# Nanobody variants against prefoldin subunit beta

The target was prefoldin subunit beta from Thermoprotei: MGAPVANVSETLRAEVRRYQDLVERLRLIALNKQQLQLQLSEVDSALRELNKLEEDAAVYKVVGSIMVSKKRSDIVEELSELKETLEVRLKTLEKQEDLLRRQLNELERKLARKLGGSTSTAG

The starting nanobody, numbered sequentially along its chain, was: QVQLQESGGGLVQPGGSLRLSCAASGFDFFLFWMYWVRQAPEKGLEWVSTISLMGDITYYKDSVKGRFTVSRDNAKNTLYLQMNSLKPEDAAQYYCARGPMGATLEELSQYRGQGTQVTVSS

Backbone model:
Amino acid sequence: MGAPVANVSETLRAEVRRYQDLVERLRLIALNKQQLQLQLSEVDSALRELNKLEEDAAVYKVVGSIMVSKKRSDIVEELSELKETLEVRLKTLEKQEDLLRRQLNELERKLARKLGGSTSTAG
Amino acid sequence: QVQLQESGGGLVQPGGSLRLSCAASGFDFFLFWMYWVRQAPEKGLEWVSTISLMGDITYYKDSVKGRFTVSRDNAKNTLYLQMNSLKPEDAAQYYCARGPMGATLEELSQYRGQGTQVTVSS
């Protein structure tokens, strides 16, 4: 006996929707990772430049229409703390990405079997 | 900026083989279904092959089944088309394209490369 077409189609549609949702979640994670990696690259560049200065060298920061003097050591401490925070956030996103990629791979294989009428002859 | 660059075309005799490559950059390659399309002189754009995100699902135009094999290497951001037993009717400009699952030819025409020429001598 064939199951009602609507019930079979609704189950397949739900799995296709879940597949597309996983892809969208991964795209959002990829964007967030790139933003964090850019921030890390900027922090690393700043730390490298600051490392060329004496420990007590004055560094000027523009705040609105004025410049504020800060010591190299204070800025290095602030950037190092920011770097650590960004690295933790990046590791969290990488773990989430790995989990979702495994779920996506499993779902794609399941969909491949259900879409078999149009699947490649190379397999 | 999204870039797709095809290569590997050339002149072959009937029955010969070619392997096309498509280098992708400027987007998350593994998150797109990838497509091969072709265009012969004085003809419209024609779909050839499709491959899913991880490569587990592939589709072929009936006239190329058994002769062409699509594959992808997500670590190298590269799409491939192995073309065996080439026929004069396979001669065309070949393009790789990206799209969602179930993309239309119109959608594919917007995100394709410059193409690579395949010529099959008579």
């Amino acid at each position: 006996m064939g199951a009602p077409v609507a019930n079979v189609s609704e189950t397949l549609r739900a799995e296709v929707r879940r597949y597309q949702d996983l892809v969208e979640r991964l795209r959002l994670i990829a964007l967030n990772k790139q933003q964090l990696q850019l921030q890390l690259s900027e922090v690393d560049s700043a730390l490298r430049e600051l490392n060329k200065l004496e420990e007590d060298a004055a560094v000027y920061k523009v705040v609105g229409s004025i410049m504020v003097s800060k010591k190299r050591s204070d800025i290095v401490e602030e950037l190092s703390e920011l770097k650590e925070t960004l690295e933790v956030r990046l590791k969290t996103l990488e773990k989430q990405e790995d989990l979702l990629r495994r779920q996506l791979n499993e779902l794609e294989r399941k969909l491949a079997r259900k879409l078999g009428g149009s699947t490649s002859t190379a397999g | 900026q999204v870039q797709l660059q095809e290569s590997g075309g050339g002149l072959v005799q009937p029955g010969g083989s070619l392997r096309l490559s498509c280098a992708a950059s400027g987007f998350d390659f593994f998150l797109f279904w990838m497509y091969w399309v072709r265009q012969a002189p004085e003809k419209g754009l024609e779909w050839v092959s499709t491959i899913s995100l991880m490569g587990d699902i592939t589709y072929y135009k009936d006239s190329v089944k058994g002769r062409f094999t699509v594959s992808r290497d997500n670590a190298k951001n590269t799409l491939y088309l192995q073309m065996n037993s080439l026929k004069p009717e396979d001669a065309a400009q070949y393009y790789c394209a990206r799209g969602p699952m179930g993309a239309t030819l119109e959608e594919l025409s917007q995100y394709r490369g410059q193409g690579t020429q395949v010529t099959v001598s008579s």

All structures described here were computed, and the binding outcomes are predictions drawn from them, not measurements.

1. F30D, in the nanobody's CDR1, was predicted to boost binding. The phenylalanine had rested against target R101, whereas the aspartate formed a salt bridge with it. The pose shifted and binder I57 lost contact with target E108, but the charge pair apparently outweighed that cost. This variant became the working design.

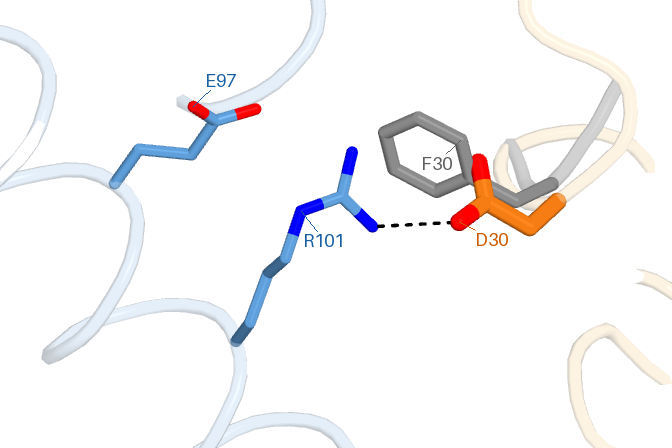
F30D beside target E97 and R101, with the old side chain gray, the new one orange and target residues blue. Here and below, any dashes link polar atoms that lie close in one sampled model; only those that persist from model to model count as bonds in the text.

2. M54S, in CDR2, weakened the modelled interaction and was dropped. Serine added a hydrogen bond to target E108 but gave up methionine's packing against target N105 and E108. As the nanobody moved, its G55 and D56 lost backbone hydrogen bonds to target E108, and its L31 lost one to target R27. Methionine's bulk probably helped seat the loop.

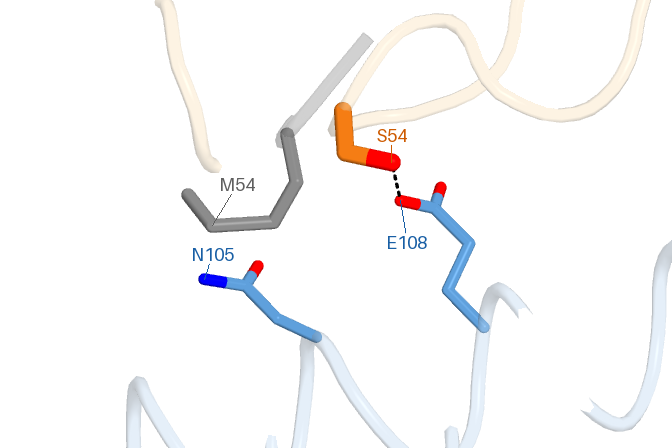
M54S with target N105 and E108.

3. D28S/L31I/I57L/Y59L came out far behind the working design in the prediction. Binder D28 had only grazed target A30, but L31 had lain against target L26 and R27, I57 against target L111 and A112, and Y59 against target T119 and S120. The variant could not be placed reliably, so no contacts explained why these mostly conservative substitutions cost so much.

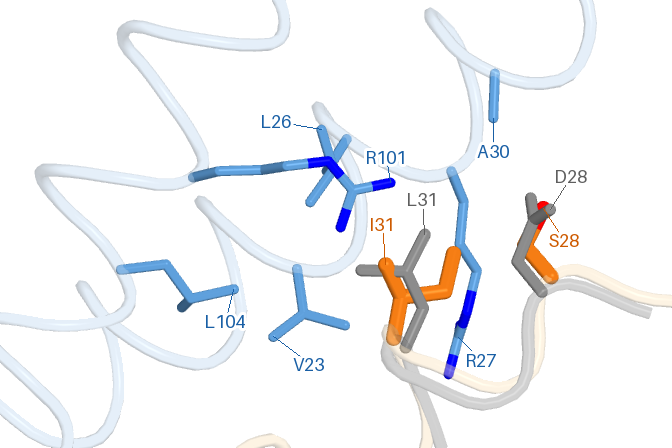
L31I and D28S near target L26, R27 and A30.

4. I57N/T58R was predicted to diminish binding sharply, and no dependable pose emerged. Asparagine put a polar amide where isoleucine had met the nonpolar target residues L111 and A112, a plausible mismatch. Binder T58 had made backbone-to-backbone hydrogen bonds with target G117 and T119, and the arginine's effect could not be separated out.

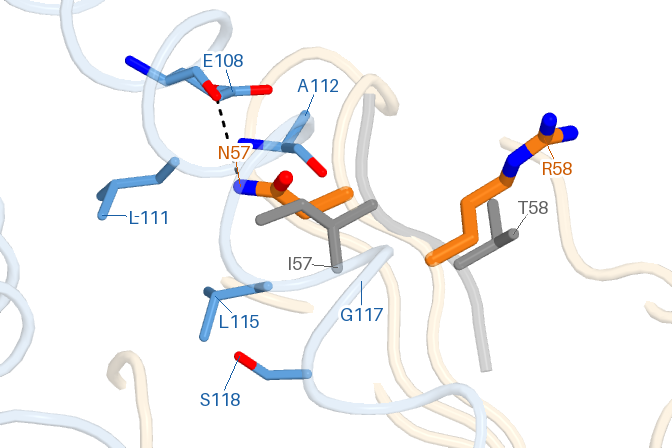
I57N/T58R near target L111, A112 and G117.

5. L31D/F32W was predicted to be very harmful. Binder L31 and F32 had both leaned on target R27, with the leucine also reaching target L26. A carboxylate beside that hydrophobic residue, or a bulkier ring, may have disturbed CDR1, but the variant's placement was too uncertain to tell.

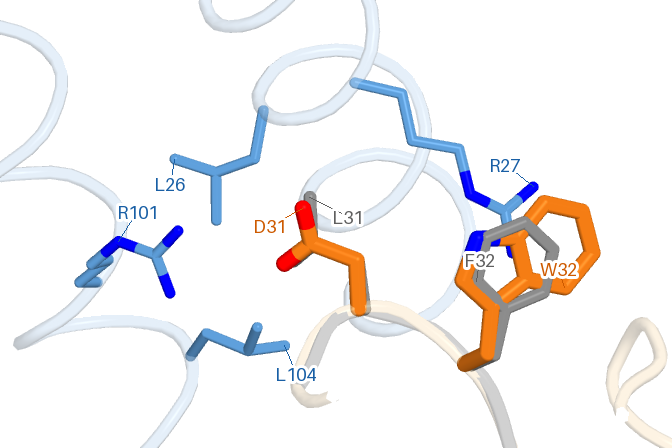
L31D/F32W laid onto the earlier design's pose, with target L26, R27, R101 and L104.

6. M101Y, in CDR3, came out behind in the prediction. Methionine had touched target V16 and Y19, while tyrosine kept only V16. The pose shifted, and binder T58 lost its backbone bond to target G117. A flexible chain seemed to fit this stretch of helix better than a rigid ring, and methionine stayed.

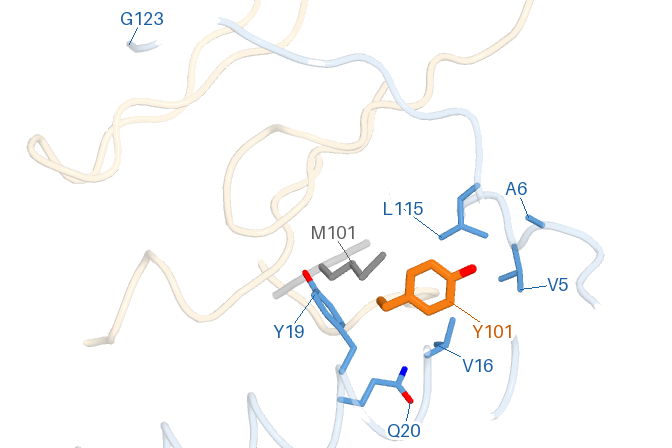
M101Y near target V16, Y19 and Q20.

7. D56H/P100D made the modelled interaction stronger. Binder D56 had held a negative charge close to target E108. Histidine kept the backbone bond to that glutamate, added another hydrogen bond to it and reached target R109. In CDR3, aspartate replaced a proline that had no lasting contact and formed a salt bridge with target R27. Either substitution could have supplied the gain, and both entered the working design.

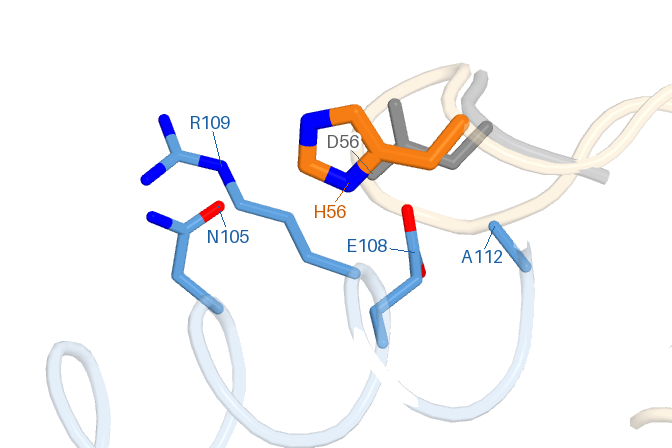
D56H with target N105, E108, R109 and A112.

8. L53K was predicted to diminish binding greatly, leaving no trustworthy pose. The leucine had sat against target Y19 and L104 while its backbone bonded to target E108. Lysine presumably brought a charge into a hydrophobic site, where shedding its surrounding water would be costly.

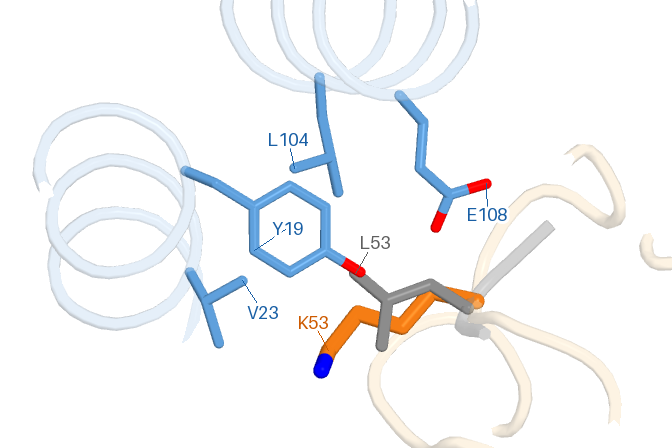
L53K with target Y19, V23, L104 and E108.

9. L31D/F32L/I57V/A103I fell far behind the working design in the prediction. It altered the CDR1 side chains facing target L26 and R27 and shortened the one facing target L111 and A112, while binder A103 had made no persistent contact. Poorer packing in CDR1 and CDR2 was a possible cause, although without a settled pose no single substitution could be blamed.

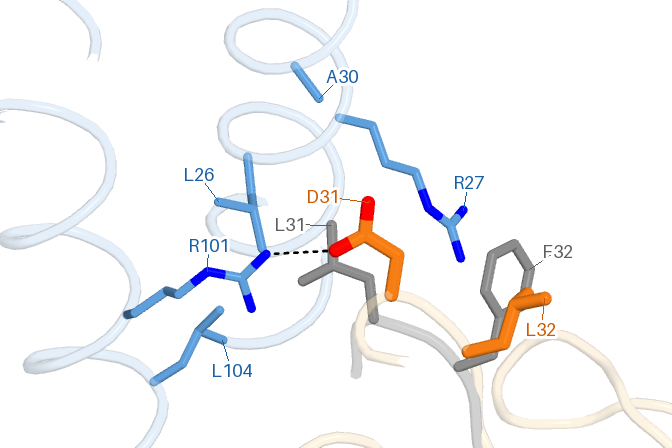
L31D and F32L near target L26, R27 and R101.

10. L53F was predicted to be harmful. Phenylalanine kept leucine's contacts and also reached target V23, but the nanobody shifted. Despite new hydrogen bonds elsewhere, binder F32 left target R27, binder I57 left target L111, and binder H56 lost a hydrogen bond to target E108. The larger ring seemed to fit only at its neighbours' expense, and leucine was retained.

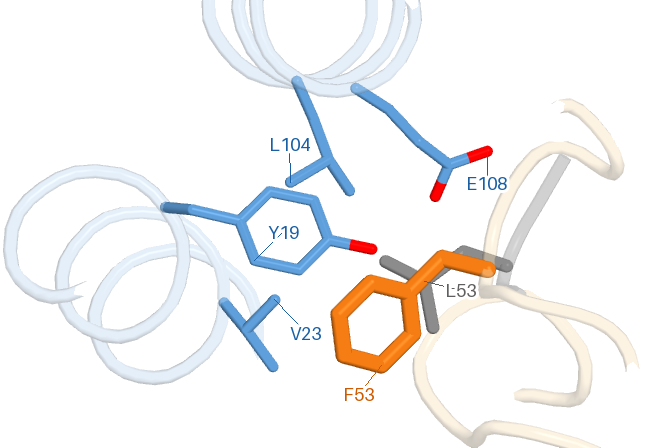
L53F with target Y19, V23, L104 and E108.

11. D30G/L31D/F32L/Y59E gave a weaker modelled interaction and was set aside. Binder D31 took over the salt bridge to target R101 from position 30 and still touched target L26, so aspartate at 31 did not in itself rule out a defined pose. However, binder L32 only brushed target R27, E59 lost tyrosine's contact with target T119, and binder L53 parted from target L104. The relocated charge pair probably could not offset the thinner packing.

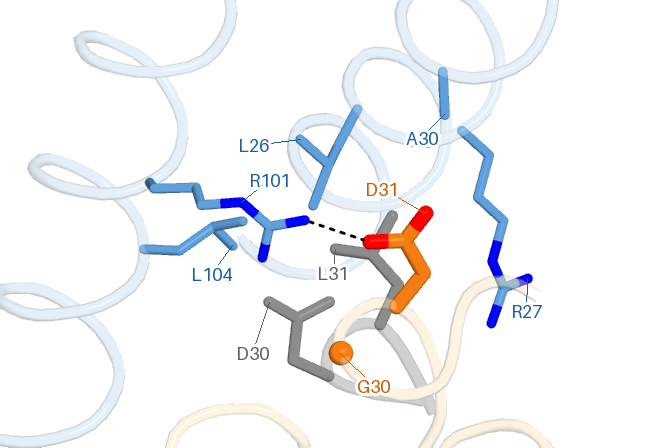
L31D and D30G near target L26, R27 and R101.

12. D30S/L31K/L53V/Y59F was predicted to diminish binding severely. Serine gave up the salt bridge to target R101, and lysine, although paired with target E97, brought a positive charge near that same arginine. Valine no longer reached target Y19, and phenylalanine traded contact with target T119 for a glancing one with L115. Both charge and packing may have contributed.

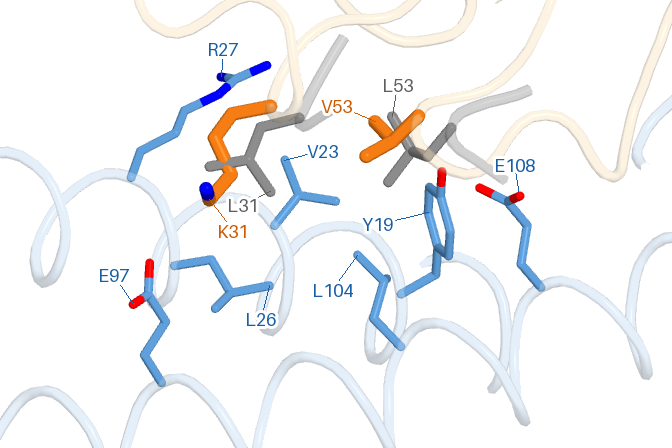
L31K and L53V near target Y19, R27, E97 and L104.

13. D28P/F32Y/H56E/T58L came out ahead in the prediction. Proline settled against target A30, which aspartate had only skimmed, tyrosine preserved the contact with target R27, and position 58 had no stable partner before or after. Glutamate lost histidine's extra hydrogen bond to target E108 but formed a salt bridge with target R109, perhaps because it reached farther than the original aspartate. The pose shifted and no substitution was tested alone, so the credit belonged to the set, which passed into the working design.

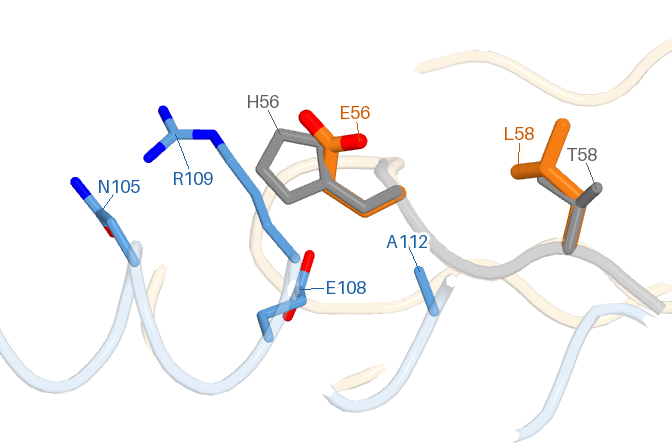
H56E and T58L with target N105, E108, R109 and A112.

14. W33G/Y35N made the modelled interaction much weaker. Binder W33 had both hydrogen-bonded to target Y19 and pressed against it, and glycine did neither. In the altered pose, binder L53 also lost target Y19, and binder M101 lost target V16. Removing the indole was the likelier cause, though binder Y35, which had no regular target contact, may have supported the loops.

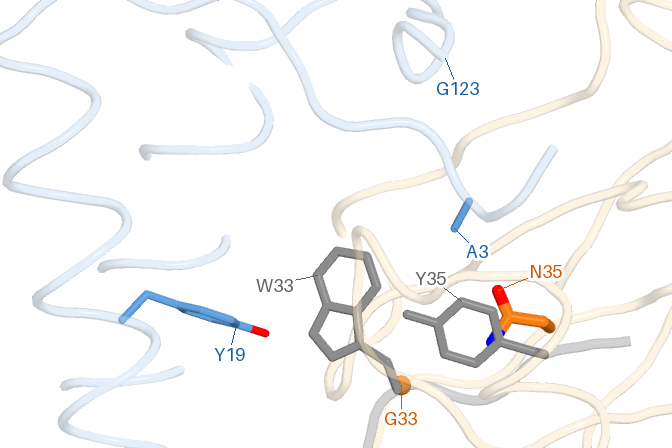
W33G/Y35N with target A3, Y19 and G123.

15. D30F/E56G/D100P/M101P was predicted to be highly harmful. The salt bridges to target R101, R109 and R27 all disappeared, as did methionine's contacts with target V16 and Y19. Phenylalanine lay against target L26, E97 and R101, but this apparently compensated poorly, and CDR1 also lost contacts with target R27 as the pose changed.

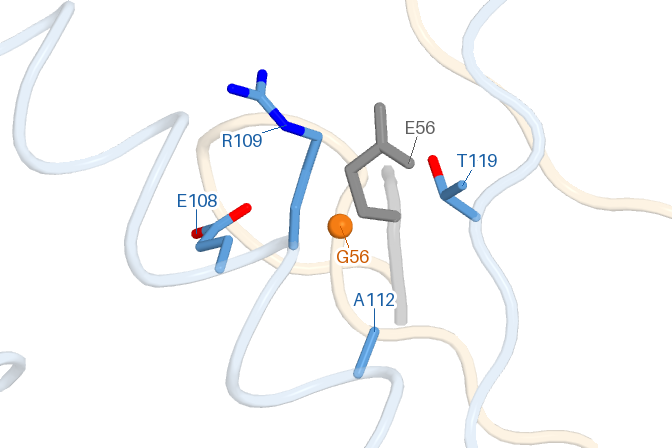
E56G with target E108, R109, A112 and T119.

16. G55Y/I57L/G102S/T104Q came out behind the working design in the prediction. Tyrosine offered only the backbone bond to target E108 that glycine had already made. Leucine kept target A112 but exchanged L111 for L115, while serine and glutamine merely grazed target Q20 and M1, respectively. The shifted pose also gained contacts near the target's N-terminus, so the contacts did not clearly explain the decline.

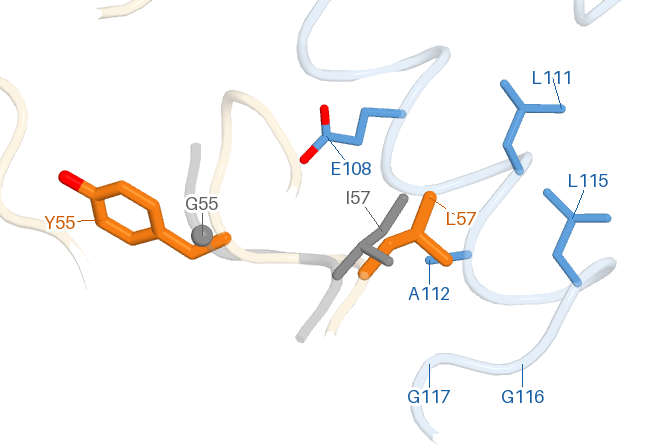
I57L and G55Y near target E108, L111, A112 and L115.

The best design overall was variant 13, which differed from the start by D28P/F30D/F32Y/D56E/T58L/P100D. It came out far ahead of the start in the prediction, with a confidently modelled interface.

Its sequence was: QVQLQESGGGLVQPGGSLRLSCAASGFPFDLYWMYWVRQAPEKGLEWVSTISLMGEILYYKDSVKGRFTVSRDNAKNTLYLQMNSLKPEDAAQYYCARGDMGATLEELSQYRGQGTQVTVSS

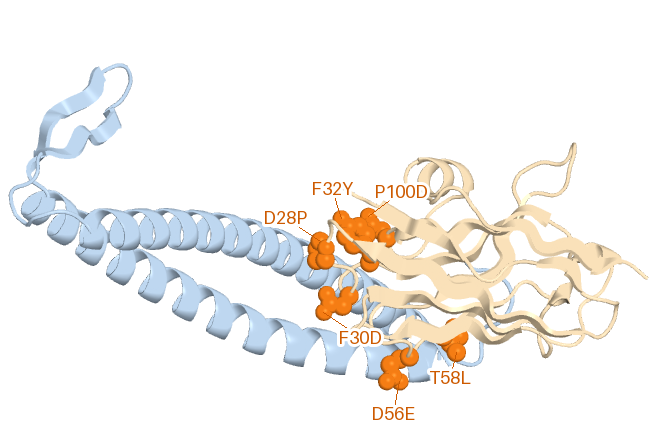
The whole final complex, with the target pale blue, the binder pale orange and side chains that differ from the start as orange spheres.

The predictions favored a binder that met the arginines on the target's helices with acidic side chains: binder D30 for target R101, D100 for target R27 and E56 for target R109. Only the first of these was tested in isolation. In the favored pose, CDR2 also held target E108 through binder S52 and the backbone of residues 53 to 56.

Around those polar contacts, the predictions favored nonpolar side chains of closely matched shape. Single substitutions supported binder L53 against target Y19 and L104, M54 against target N105 and E108, and M101 against target V16 and Y19. Combined substitutions suggested keeping binder W33 on target Y19, L31 and an aromatic residue at 32 on target R27, and I57 on target L111 and A112. The predictions disfavored lysine at binder position 53, aromatic rings at 53 or 101, a small polar residue at 54, and combinations that removed the tryptophan or the salt bridges.